# A nanobody against a putative CheA histidine kinase

The starting design was a 117-residue nanobody (VHH) set against a putative CheA signal transduction histidine kinase from Ligilactobacillus equi. The target sequence may represent a single domain of that protein. The binding effects described here are predictions, and both they and the structures were computed rather than measured.

Target sequence: MLVNEFLQASQGLDGKRQVVWKNEKEQYQALTRLQSQSQGYQLITSEDGGITLNDLRIKLQALSKDEHLFLPDERPLLGYQIFHPTIICLN

Starting design: QVQLQESGGGLVQPGGSLRLSCAASGSISHLFEEGWYRQAPGKQRELVAAIFVGIPPYYADSVKGRFTISRDNAKNTVYLQMNSLKPEDTAVYYCTALDPRTLTYYWGQGTQVTVSS

Predicted starting complex, target first:
């Protein structure tokens, strides 16, 4: 998924949502920052808490809109799932 | 099946404190989230606080710094510590739990919190 595609697809969602992903062990983890790589930007986890959807949007708006987004395991971002009012789960 | 039993509601003066408890039983090993909603008369139900497996807790802006959600895993109990209570905190408080595999929300019966001088 391109940066611009994610910004458009997530438009209208509450920006206070915490951004998470589900790892290979079926555990949810908070996403904390972006890291450059050869084909775009990778979403990264850490132990120091997470970011909101608004925080992510601000970071992405400063980037090239035609770059790809990747999950922490280097898979391409394909979309998101909503199952809780305060969470957006990237997949 | 999950059963949720709330306790700890009551009448308290402004500036006072209460601790709500929510004991969970049944098939609880798959729960991702436990939380507290509240509903005042004539208002929509709102999410007050939520505790998650593996991510930071959530607090509504109206309660940040005054309320703390916590979990005792040995007792399968979630607590809501409510400090510096205000009349606008008056509501029925509901414990909730989410199994994200089935998208099933479980609800307790509710406990009344009244903040009045």

Residues are numbered sequentially along each chain, not by an antibody scheme. All three binder loops met the target. In CDR1, F32 lay against target Y28 and F83, and E33 hydrogen-bonded to target H84. In CDR2, F52, I55, P56 and Y58 spread over neighbouring target strands and loops. From CDR3, L98 and L103 touched target F83, and Y105 touched target H84. The binder's framework added a salt bridge from D61 to target K16.

## Candidate 1: G54→F

Binder G54, in CDR2, only grazed target Y28 and Q29. With phenylalanine in its place, the nanobody was predicted to bind worse than the starting design, and no reliable pose emerged. Glycine takes up little room and permits backbone angles that other residues resist, so the ring may have crowded the target or distorted the loop.

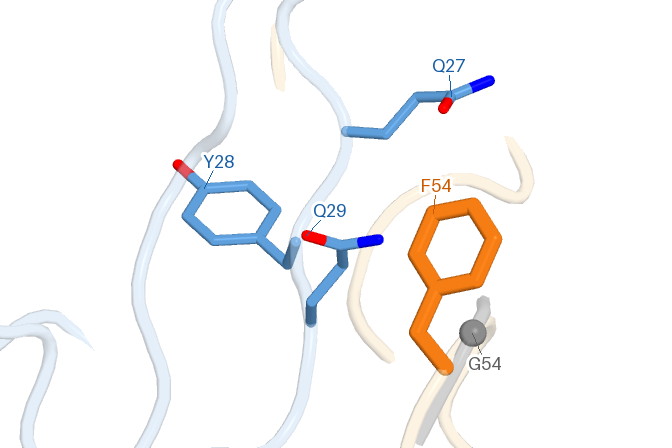
G54→F laid onto the earlier design's pose near target Q27, Y28 and Q29, with the old side chain gray, the new one orange and target residues blue. The close-ups each come from a single predicted structure, whose polar contacts are dashed; some don't hold up in repeat predictions, and the text doesn't count them.

## Candidate 2: A50→H

Binder A50, also in CDR2, made slight contact with target H84. Changing it to histidine was predicted to destabilize the complex. The candidate could not be placed with confidence, so its contacts are unknown, but the space beside target H84 may have been too small for a second imidazole ring.

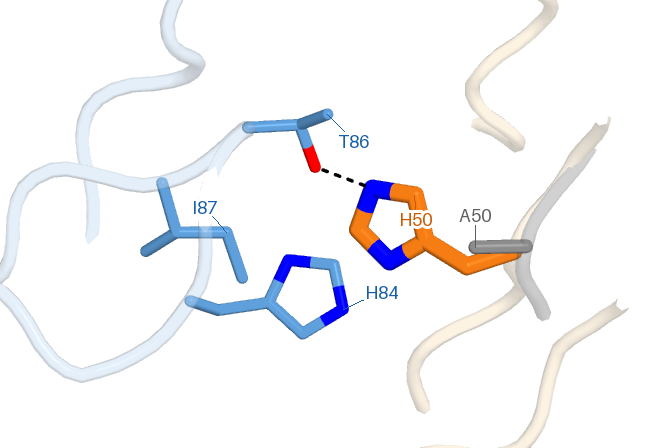
A50→H with target H84, T86 and I87.

## Candidate 3: L103→V

Binder L103 in CDR3 rested against target F83. Shortening it to valine left predicted binding about the same, and leucine was retained. Valine still reached target F83, while binder P100 gained contact with target Y28. Either aliphatic side chain seemed able to cover this part of the aromatic ring.

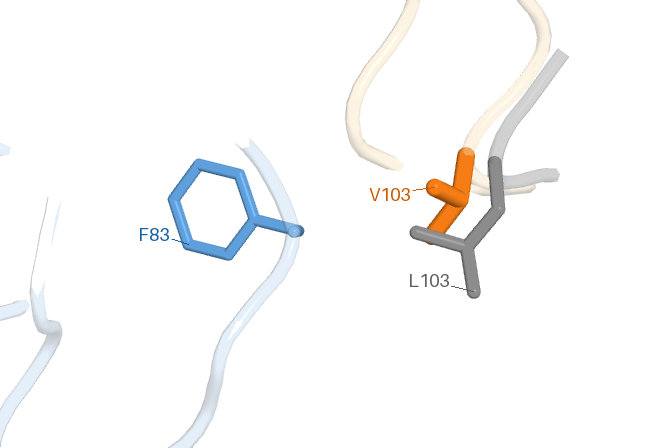
L103→V beside target F83.

## Candidate 4: F52→Q

The ring of binder F52, in CDR2, lay against target H84 and I87. The glutamine candidate was predicted to bind worse and had no dependable pose. A flexible, polar amide was probably a poor substitute for a flat, nonpolar surface between a histidine ring and an isoleucine.

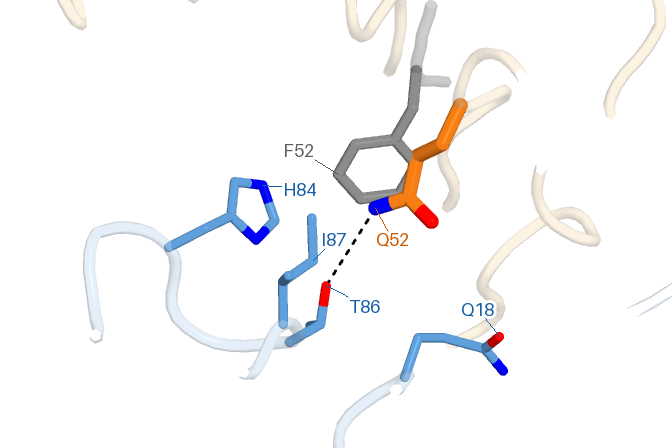
F52→Q with target Q18, H84, T86 and I87.

## Candidate 5: P56→L

Binder P56 in CDR2 touched target Q18 and G49, and its backbone hydrogen-bonded to Q18. Leucine here was predicted to destabilize the complex, and the binder's placement became uncertain. It may have given up proline's restraint on the loop while offering nothing to the polar groups nearby.

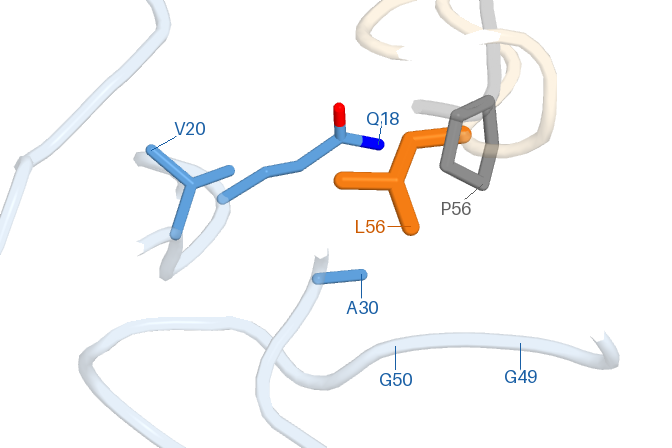
P56→L with target Q18, V20, A30, G49 and G50.

## Candidate 6: E33→A

Binder E33 in CDR1 lay against target H84 and hydrogen-bonded to it. Cut back to alanine, it gave a nanobody predicted to bind better, which became the best design so far. A33 only brushed the histidine, and the hydrogen bond was gone. A carboxylate pays heavily to shed its water at an interface, and that bond may not have covered the cost. Relief of crowding around target H84 was another possibility.

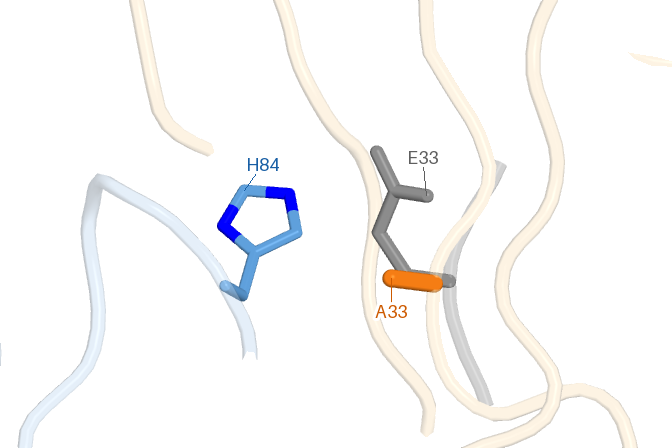
E33→A beside target H84.

## Candidate 7: F32→W

Binder F32 in CDR1 contacted target Y28 and F83. On the design carrying A33, tryptophan made no appreciable difference to predicted binding and was not adopted. The larger ring kept both aromatic partners and extended to target I87. There was evidently room for it, though the added contact brought no clear benefit.

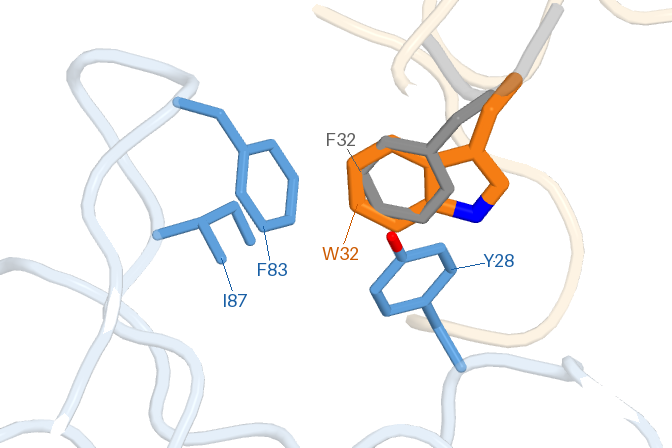
F32→W with target Y28, F83 and I87.

## Candidate 8: P56→R

Binder P56, with its backbone bond to target Q18 and its contacts with Q18 and G49, was next exchanged for arginine. This mutation was predicted to stabilize the complex and joined A33 in the best design so far. R56 stayed against target Q18 and formed a hydrogen bond to the backbone of target G50.

Glycine-containing loops often leave their carbonyl oxygens accessible, and arginine has both the reach and the donors to engage them. That could explain why it differed from leucine, which also removed the proline but had no side-chain donor.

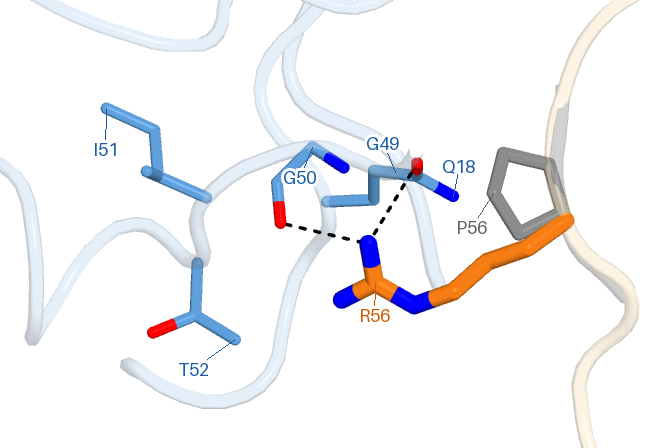
P56→R with target Q18, G49, G50, I51 and T52.

## Candidate 9: F32→W

Binder F32, still against target Y28 and F83, was changed to tryptophan in the design containing A33 and R56. Predicted binding again held roughly level, so phenylalanine stayed. W32 added target I87 as before, while binder I55 shifted away from target Y28 and onto Q29 and A30. The contacts appeared to have been rearranged without a net gain.

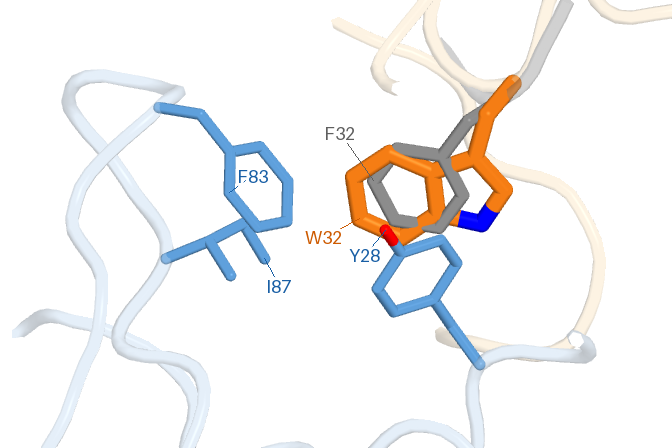
F32→W with target Y28, F83 and I87.

## Candidate 10: F32→R and R56→K

This candidate replaced binder F32, the partner of target Y28 and F83, with arginine. It also put lysine in place of binder R56, which touched target Q18 and bonded to the G50 backbone. The pair was predicted to bind far worse than the best design so far, and no trustworthy pose was found.

A charge at binder position 32 may have suited the aromatic patch poorly, and lysine may have failed to reproduce arginine's hydrogen-bond geometry. Neither mutation was tested alone, so the loss could not be assigned to either.

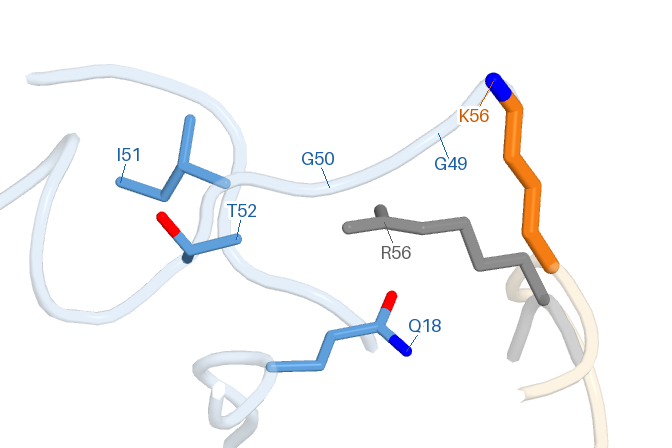
R56→K laid onto the earlier design's pose, with target Q18, G49, G50, I51 and T52.

## Candidate 11: L31→I and F32→W

Two adjacent CDR1 residues changed together: binder L31, which had no persistent contact with the target, and F32, which met target Y28 and F83. Together the mutations were predicted to stabilize the complex, and both were carried forward into the best design so far.

I31 likewise stayed clear of the target, and W32 again reached target I87. Binder I55 traded target Y28 for Q29 and A30, and binder P100 came against target F83. Since W32 alone had been neutral in this background, I31 appeared to matter in its company, perhaps because its beta-branched side chain adjusted the loop. Whether I31 would have helped without W32 was not tested.

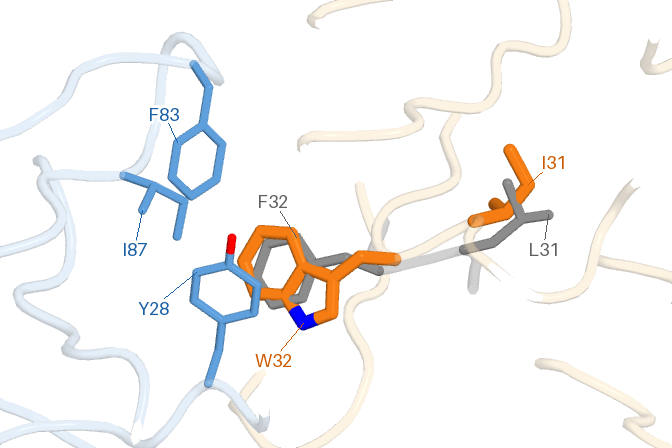
F32→W and L31→I with target Y28, F83 and I87.

## Candidate 12: F52→Y

Binder F52, seated against target H84 and I87, received a hydroxyl group by mutation to tyrosine. The predicted result was a large destabilization of the complex. Yet Y52 kept both contacts and added a hydrogen bond to target T86, so the contacts did not explain the loss. The hydroxyl may have been costly to bury or awkward to fit. Taken with the glutamine result, this suggested a preference for a wholly nonpolar ring.

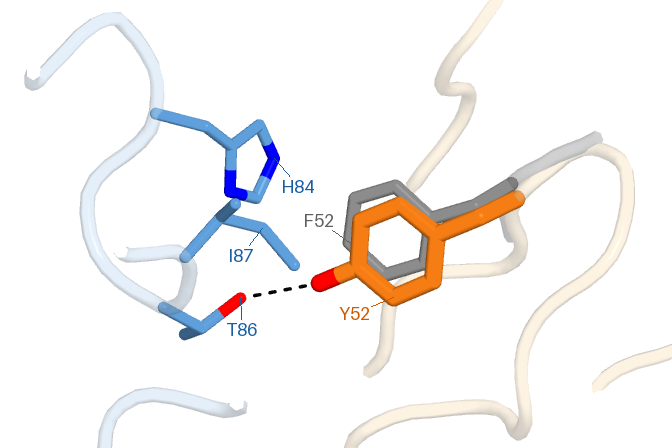
F52→Y with target H84, T86 and I87.

## Candidate 13: I55→L and L98→Q

Binder I55 in CDR2 lay across target Q18, V20, Q29 and A30, while binder L98 in CDR3 touched target F83 and H84. With leucine and glutamine in these respective places, the nanobody was predicted to bind worse.

L55 kept the same partners, but Q98 exchanged leucine's packing for a hydrogen bond to the backbone of target F83. Binder R56 also lost its packing against target Q18, and binder P100 left F83. Looser packing was a plausible cause, though this candidate could not separate the mutations.

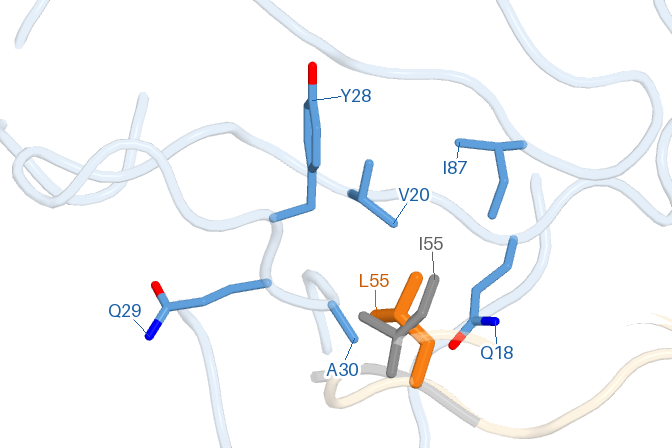
I55→L with target Q18, V20, Y28, Q29, A30 and I87.

## Candidate 14: I28→T and I55→L

Binder I28 in CDR1, which had no lasting target contact, became threonine. Alongside it, leucine replaced binder I55 over target Q18, V20, Q29 and A30. This combination was predicted to destabilize the complex. T28 remained off the interface, and L55 no longer touched target Q29. A poorer fit on the strands may have contributed, although an indirect effect of T28 could not be excluded.

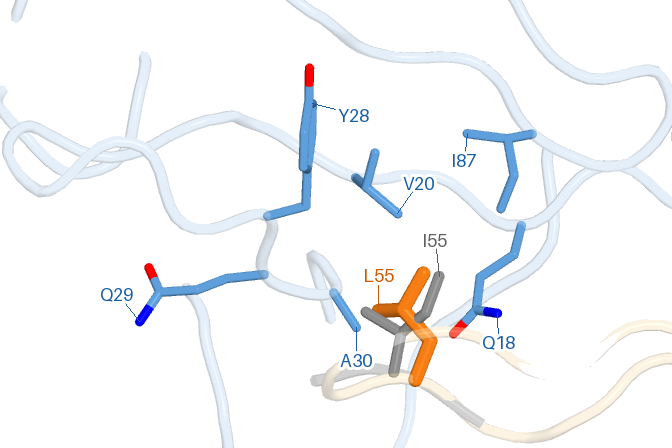
I55→L with target Q18, V20, Y28, Q29, A30 and I87.

## Candidate 15: L98→Q

Here the only mutation was at binder L98, which covered target F83 and H84. Glutamine was predicted to bind worse than leucine. Q98 again hydrogen-bonded to the F83 backbone, but binder Y105 lost its own bond to that backbone and binder P100 lost contact with F83. The new polar interaction apparently came at the expense of both nonpolar packing and the fit of neighbouring CDR3 residues.

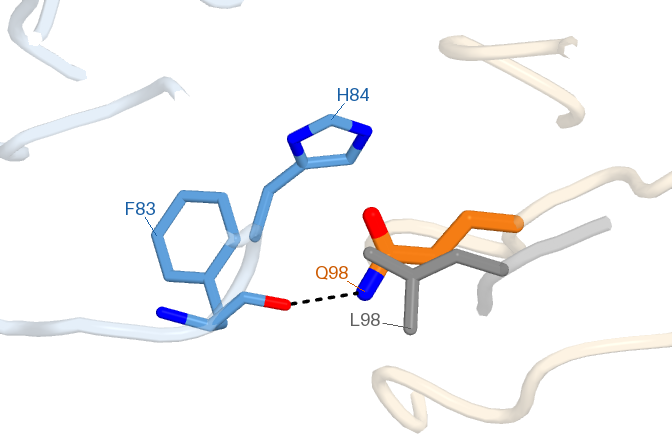
L98→Q with target F83 and H84.

## Candidate 16: I55→L

Binder I55, against target Q18, V20, Q29 and A30, was changed to leucine on its own. The mutation was predicted to destabilize the complex. L55 touched the same residues, so the contacts offered no explanation. Isoleucine branches closer to the backbone, which may have fitted the strand surface more snugly or steadied CDR2. This outcome agreed with both double mutants containing L55.

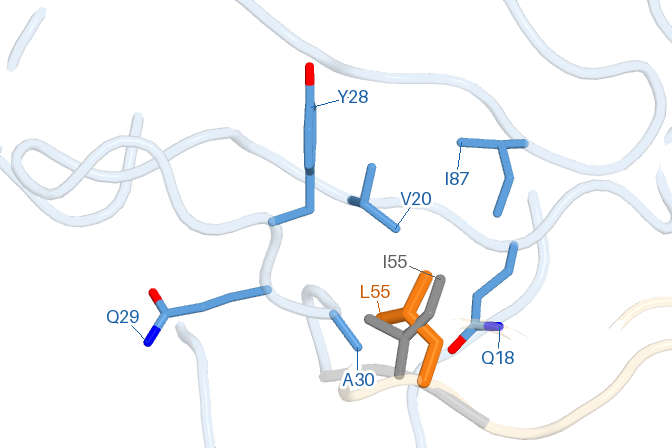
I55→L with target Q18, V20, Y28, Q29, A30 and I87.

## The final design

The best design overall was candidate 11, carrying L31→I, F32→W, E33→A and P56→R. It was predicted to bind far better than the starting design, and its interface was modelled with confidence.

Final design: QVQLQESGGGLVQPGGSLRLSCAASGSISHIWAEGWYRQAPGKQRELVAAIFVGIRPYYADSVKGRFTISRDNAKNTVYLQMNSLKPEDTAVYYCTALDPRTLTYYWGQGTQVTVSS

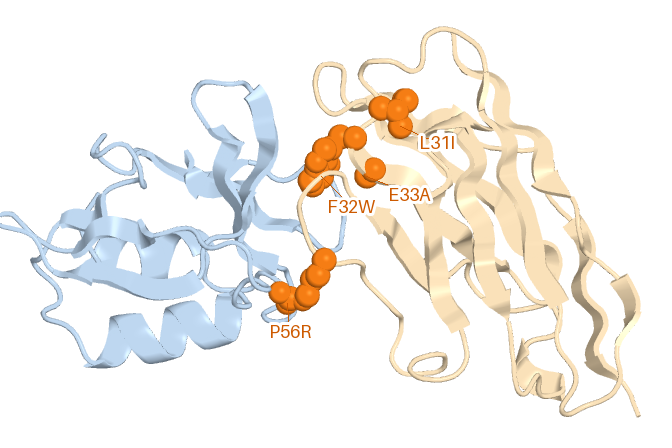
The whole final complex, with the target pale blue, the binder pale orange and the side chains that differ from the start as orange spheres.

## What this target wants from a binder

The predictions favored nonpolar coverage of target Y28, F83, H84 and I87. That meant an aromatic ring at binder position 32, with tryptophan best when paired with I31, along with phenylalanine at 52 and leucine at 98. Binder P100 and L103 completed the cover of target F83, and valine served about as well at 103. On the strands around target V20 and A30, isoleucine at binder position 55 was preferred to leucine.

Among polar contacts, the predictions favored arginine at binder position 56, which in the final model hydrogen-bonded to target Q18 and the G50 backbone. Binder Y58 against target T86, Y105 bonded to the F83 backbone and the D61 salt bridge to target K16 were also present, but were never tested by mutation.

The predictions argued against bulky rings at binder positions 50 and 54, leucine at 56, and the pairing of R32 with K56. They also discouraged polar groups around target F83 and H84: alanine was preferred to glutamate at binder position 33, and both Y52 and Q98 were predicted to weaken binding despite forming new hydrogen bonds.